Nanobody designs against HspQ from an Omnitrophica bacterium

The nanobody covered a surface of heat shock protein HspQ where strands carrying acidic and aromatic side chains met loops and short helices. All structures and binding outcomes described here came from computational prediction, not measurement.

Target sequence: MNGKKVSNFKFEVGQIIFHKRYKYRGVIFDRDPACKADESWYQKNQTQPDRKQPWYHVLVHDAAHTTYVAESNLEPDDTGEPVRHPILPRIFKSFVNNRYYHQSMN

Starting nanobody: DVQLVESGGGLVQPGGSLRLSCAASESIAGVVLMAWYRQGPGEQRELVAVISRDGSTYYADSVKGRFTISRDNAKNMVYLLMSNLRPEDTAVYYCNRAGPGPWGQGTQVTVSS

Predicted complex (target, then binder):
Amino acid sequence: MNGKKVSNFKFEVGQIIFHKRYKYRGVIFDRDPACKADESWYQKNQTQPDRKQPWYHVLVHDAAHTTYVAESNLEPDDTGEPVRHPILPRIFKSFVNNRYYHQSMN
Amino acid sequence: DVQLVESGGGLVQPGGSLRLSCAASESIAGVVLMAWYRQGPGEQRELVAVISRDGSTYYADSVKGRFTISRDNAKNMVYLLMSNLRPEDTAVYYCNRAGPGPWGQGTQVTVSS
Repeated sequence: MNGKKVSNFKFEVGQIIFHKRYKYRGVIFDRDPACKADESWYQKNQTQPDRKQPWYHVLVHDAAHTTYVAESNLEPDDTGEPVRHPILPRIFKSFVNNRYYHQSMN
Repeated sequence: DVQLVESGGGLVQPGGSLRLSCAASESIAGVVLMAWYRQGPGEQRELVAVISRDGSTYYADSVKGRFTISRDNAKNMVYLLMSNLRPEDTAVYYCNRAGPGPWGQGTQVTVSS
């Protein structure tokens, strides 16, 4: 295995996170145990983080786009504020204790 | 290593219809979002439509009411039904996991009288 345990993710789907380098907040909507992007994309990545760690798909707060981010570039969100993204309501149905869920909690 | 192969493009008159297909090399059943993007001549790639694992959809304003995205998780297929096509819909259309790639070759749609 590629230097990390399978399924040892630091962050959860629905968790709000902060990108340490580019200084944006977002919500994780999917994750991979290793980078699934092709080598051409990876070589253009400014931080060149280890491909063999977890990578996360993120809905970017106050934007219409998504990002794909290595675990090492992320930390938990410390604001406690919800995220605004046009795709977010298509994925998540509830927001409870600073985390988004796929299903209604009622 | 997921490969996505787009097909179904072609030349069509304004007001016409096309159905694009996207075949994935691996299961998409666990993939939260699948999407169609397009890139017109001299333009940046733009999001067209998104479909979630549970079937919820999102459309760019420019195509809302004219395009329909669907997914068949059992067949590892994503579709884009395009109707009432306009010249500004001319582009190479790409299927993706709503992320940075990998990108396939795309399928050319040309709307011209």

Numbering runs sequentially along each chain, without an antibody scheme. At the outset, CDR1 lay against the target's F29, D30, I87 and I91, and CDR2 against P86, I87 and R90. CDR3 reached D30, D32, D38, W41, H57, T66 and Y68. All mutations were in the nanobody, and each design was built on and compared with the incumbent, the best design up to that point.

G30S replaced a CDR1 glycine that only grazed the target's D30. Predicted affinity was essentially unchanged. Serine was just as marginal a contact, so its hydroxyl apparently found nothing useful to do.

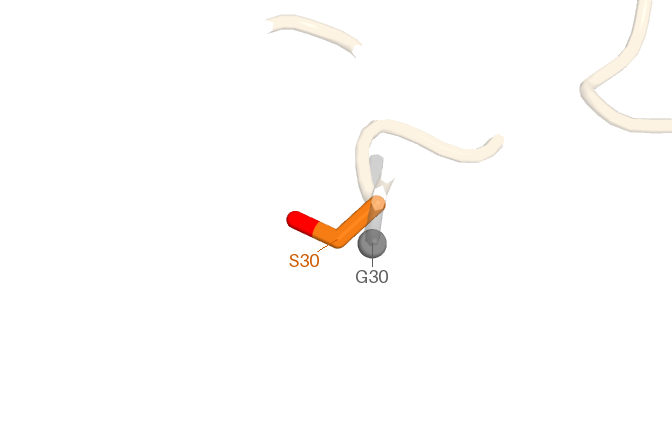
G30S, with no target residue near enough to draw; close-ups show the old side chain in gray, the new in orange and target residues in blue. Only one of the repeated predictions is pictured each time, with dashes for its possible hydrogen bonds; only those that persist from model to model count as bonds in the text.

R97G removed a CDR3 arginine that formed salt bridges with the target's D30 and D32 and rested against H57. The mutation was predicted to impair binding severely. No reliable binding arrangement emerged, suggesting that the positive charge at this acidic patch anchored the complex.

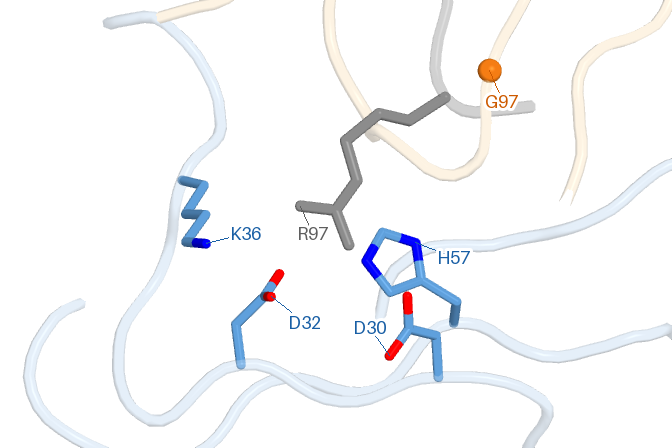
R97G with target residues D30, D32, K36 and H57.

V31I+A98M changed a CDR1 valine at the fringe of the target's D30 and a CDR3 alanine whose backbone hydrogen-bonded to T66. The pair was predicted to improve binding and became the incumbent. I31 remained peripheral, while M98 kept the hydrogen bond and reached the target's I87. The nanobody's P100 also picked up A37. Added hydrophobic contact was a plausible cause, but the mutations were not tested separately.

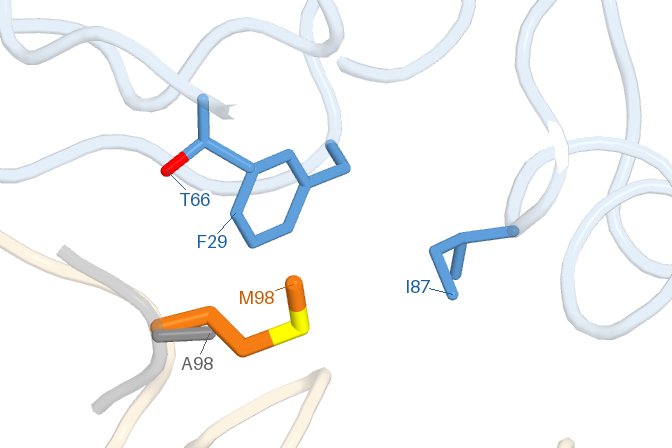
A98M with target residues F29, T66 and I87.

Y58L exchanged a CDR2 tyrosine lying against the target's P86 and I87. It was predicted to be tolerated, with no clear gain, and was not kept. Leucine held both contacts and added R90, so the aromatic ring seemed dispensable.

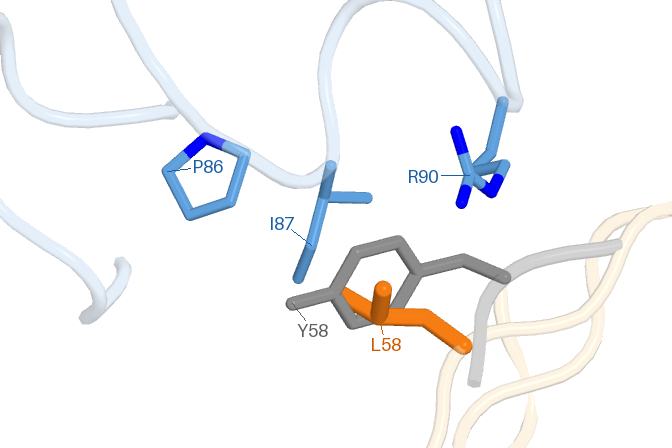
Y58L with target residues P86, I87 and R90.

I31H altered the CDR1 isoleucine, which hardly reached the target's D30. Predicted affinity rose, and H31 was carried forward. Histidine made no more direct contact than isoleucine, but the nanobody's E26 gained a salt bridge with the target's K36, and M98 settled against T66. The benefit may have come indirectly, through the positioning of the loops.

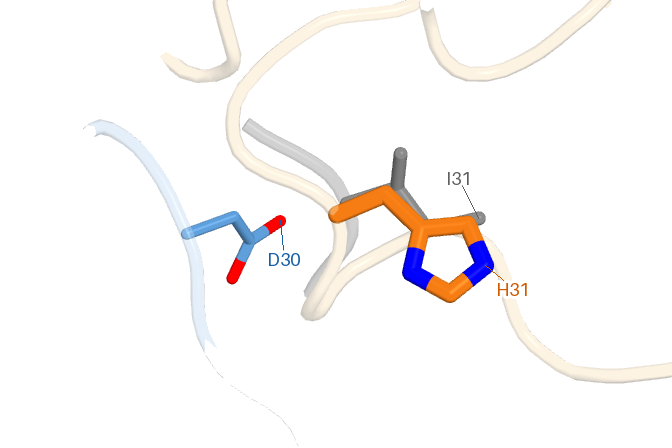
I31H with target residue D30.

L33P replaced a CDR1 leucine seated against the target's F29 and I91. The result was a large predicted loss. Proline retained only I91, the neighboring V32 lost both F29 and its backbone hydrogen bond to D30, and the E26 salt bridge disappeared. The short, rigid ring probably fitted this hydrophobic patch poorly and disturbed the adjacent backbone.

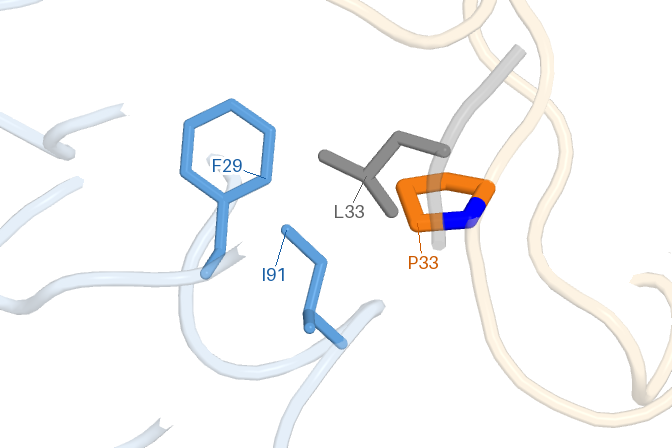
L33P with target residues F29 and I91.

G30L put a larger side chain on the glycine at the edge of the target's D30. Predicted binding stayed about level, and the incumbent stood. Like serine, leucine scarcely met the target, suggesting that this position lay outside the working interface.

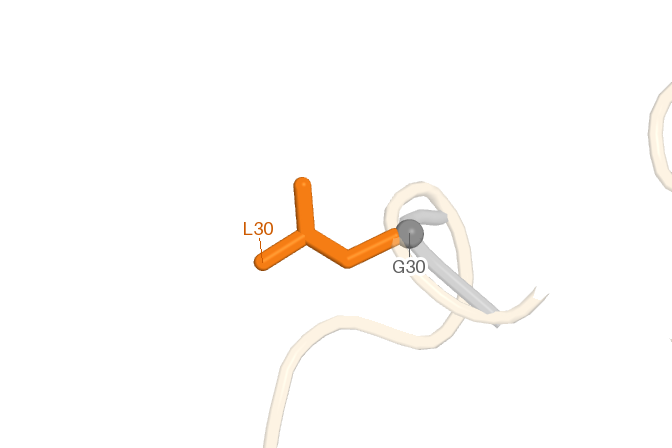
G30L, with no target residue near enough to draw.

L33F+T57Y changed the leucine against the target's F29 and I91, along with a CDR2 threonine that then only brushed R90. Predicted affinity fell sharply. F33 kept the leucine's partners and added H102, while Y57 merely skimmed K93. Elsewhere, the nanobody's V32 lost F29, Y58 lost P86, and S56 lost a hydrogen bond to the backbone of R90. The added bulk may have displaced both loops, though neither mutation could be blamed alone.

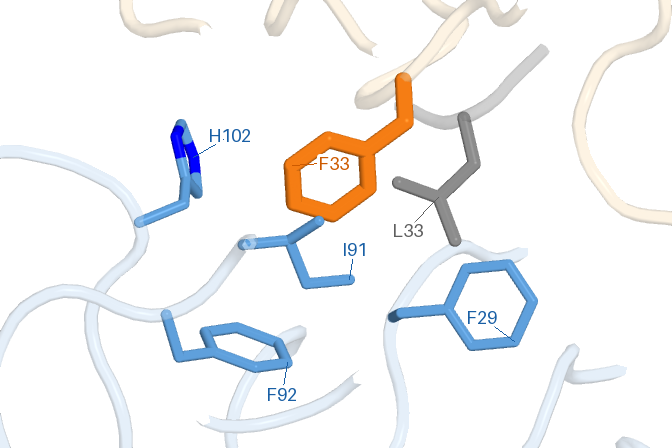
L33F with target residues F29, I91, F92 and H102.

G99M gave a side chain to a CDR3 glycine that had made only glancing contact with the target's H57. This was predicted to be advantageous, and the design became the incumbent. Methionine lay against the target's K36, A37, H57 and Y68. Its flexible, nonpolar chain probably filled space that glycine had left empty, outweighing the loss of M98's contacts with T66.

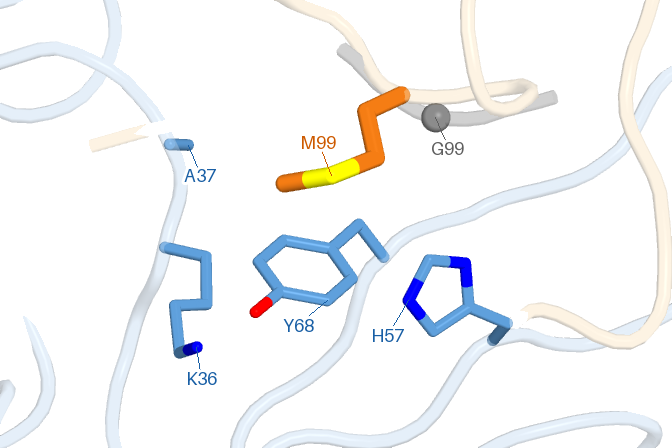
G99M with target residues K36, A37, H57 and Y68.

L33Y placed tyrosine where leucine met the target's F29 and I91. It was predicted to be highly damaging. Tyrosine kept both partners and added D30, but V32 lost F29 and its hydrogen bond to D30. The nanobody's S56 also left the target's R90, and its K64 came close to that like charge. The ring seemed too large to fit without shifting its neighbors.

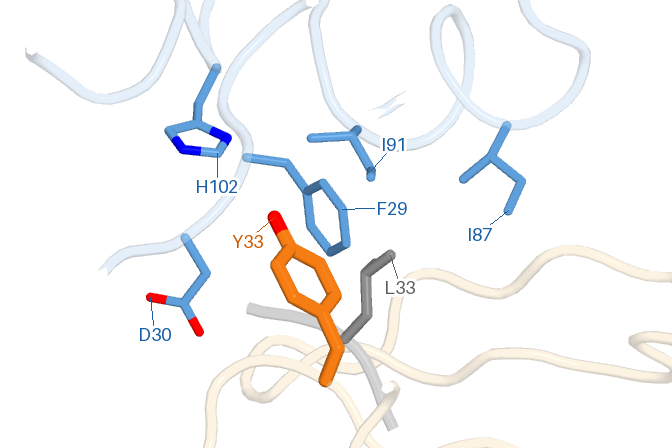
L33Y with target residues F29, D30, I87, I91 and H102.

R53F+Y58R changed a CDR2 arginine barely within reach of the target's H102 and the tyrosine against P86 and I87. The prediction showed neither a clear gain nor a loss, so the pair was not kept. F53 engaged H102, while R58 preserved the tyrosine's contacts but brought positive charge near the target's R90. Better packing and repulsion may have offset each other, or both may have mattered little.

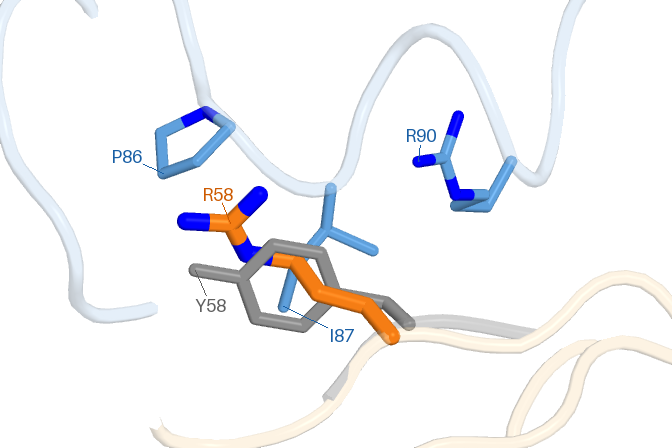
Y58R with target residues P86, I87 and R90.

T57R replaced the threonine whose backbone now hydrogen-bonded to the target's R90. Predicted affinity held steady, leaving the incumbent in place. Arginine made the same bond, as might be expected of an interaction through the main chain.

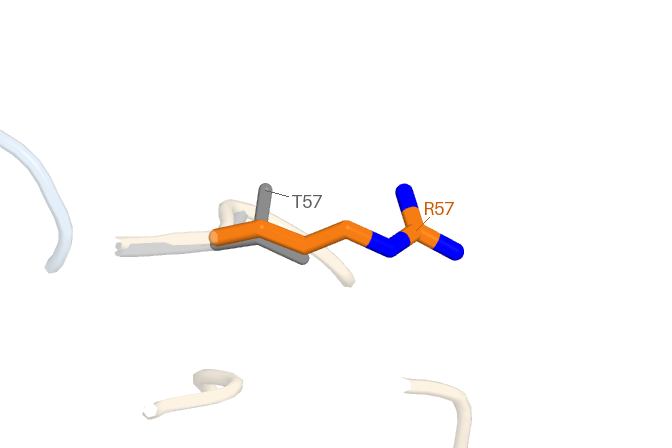
T57R, with no target residue near enough to draw.

V50K introduced lysine at a CDR2 valine in light contact with the target's I87. A large predicted loss followed, and the nanobody could no longer be placed with confidence. The valine's slight contact did not account for this, although a long, charged side chain may have been hard to accommodate beside a hydrophobic surface.

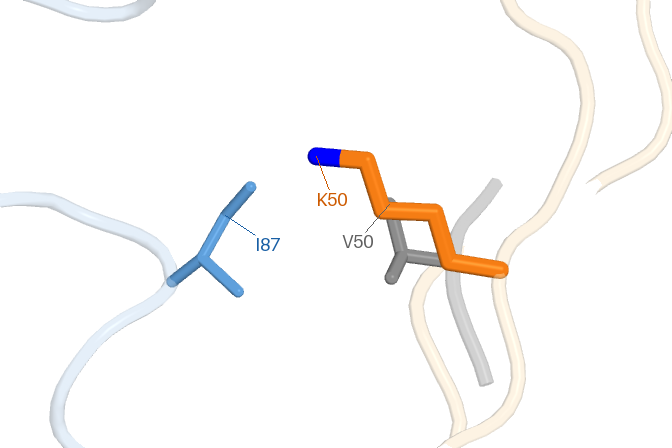
V50K with target residue I87.

V32P changed the CDR1 valine that rested on the target's F29 and D30 and hydrogen-bonded to D30 through its backbone. It was predicted to impair binding greatly. Proline still touched both residues, but the hydrogen bond was gone and R97 lost the target's H57. Proline has no backbone NH to donate, which probably explained the missing bond.

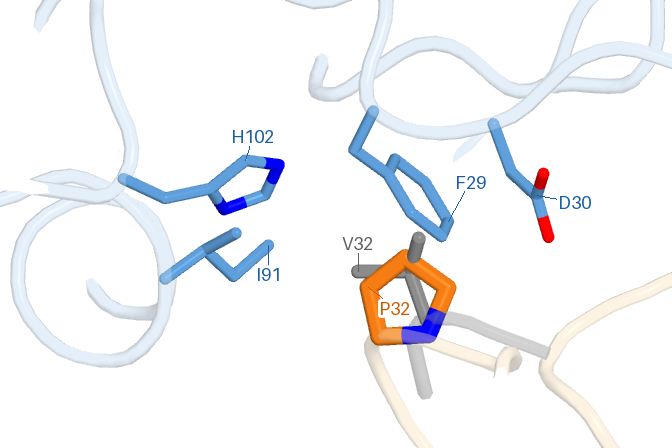
V32P with target residues F29, D30, I91 and H102.

R97N+P100F replaced the arginine engaging the target's D30, D32 and H57, and the CDR3 proline lying against W41 and Y68. Predicted affinity dropped steeply. The nanobody adopted a different pose, with both new residues only brushing T66. Losing the salt bridges was a likely cause, given R97G, but the effect of P100F could not be separated.

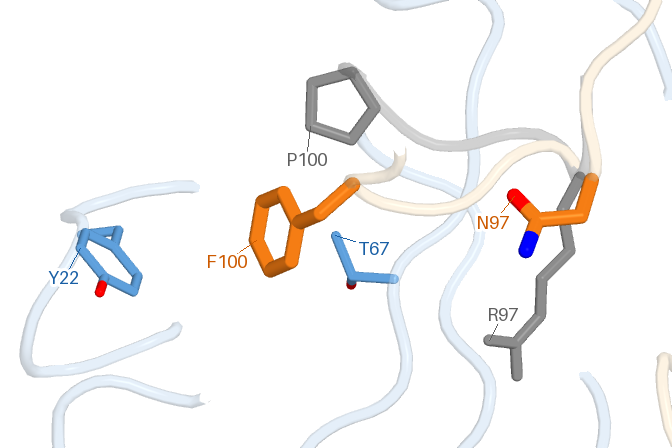
R97N+P100F, with the old binder laid onto the new pose and target residues Y22 and T67.

L33G removed the side chain that met the target's F29 and I91. This was predicted to be very damaging. Glycine made no consistent target contact, and R97 lost H57. The nanobody's M98 reached F29, apparently without compensating. Together with the other variants, this suggested that the site needed leucine's intermediate size and shape.

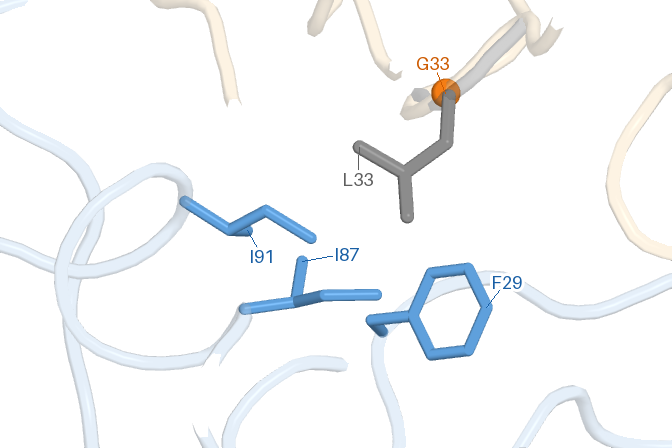
L33G with target residues F29, I87 and I91.

S56G trimmed a CDR2 serine that lay against the target's R90. It was predicted to be tolerated, without displacing the incumbent. Glycine nearly lost R90, while the nanobody's S52 gained I91, so the serine contact seemed minor or replaceable.

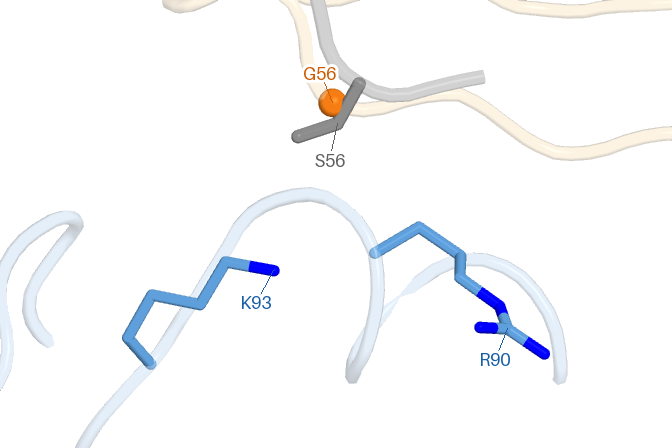
S56G with target residues R90 and K93.

The best design overall carried V31H+A98M+G99M. It had a confidently modelled interface and a large predicted gain over the starting nanobody.

Final nanobody: DVQLVESGGGLVQPGGSLRLSCAASESIAGHVLMAWYRQGPGEQRELVAVISRDGSTYYADSVKGRFTISRDNAKNMVYLLMSNLRPEDTAVYYCNRMMPGPWGQGTQVTVSS

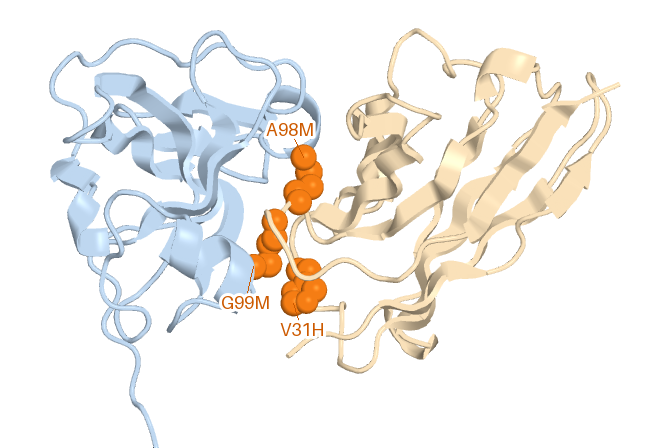
The final complex, with the target in pale blue, the nanobody in pale orange and side chains that differ from the start as orange spheres.

The predictions favored a binder that met the target's D30 and D32 with arginine at position 97, kept V32's backbone hydrogen bond to D30, and fitted leucine at 33 against F29 and I91. They also favored methionine at 99 to fill the space by K36, A37, H57 and Y68, and histidine at 31, apparently for an indirect effect. M98 against I87 and P100 against W41 and Y68 belonged to the favored interface, though their individual value was not established. Nanobody positions 30, 56, 57 and 58 tolerated the single mutations tried, without a predicted gain. The changes to avoid were removing the charge at 97, placing proline at 32 or 33, shrinking L33 or making it aromatic, and putting lysine at 50.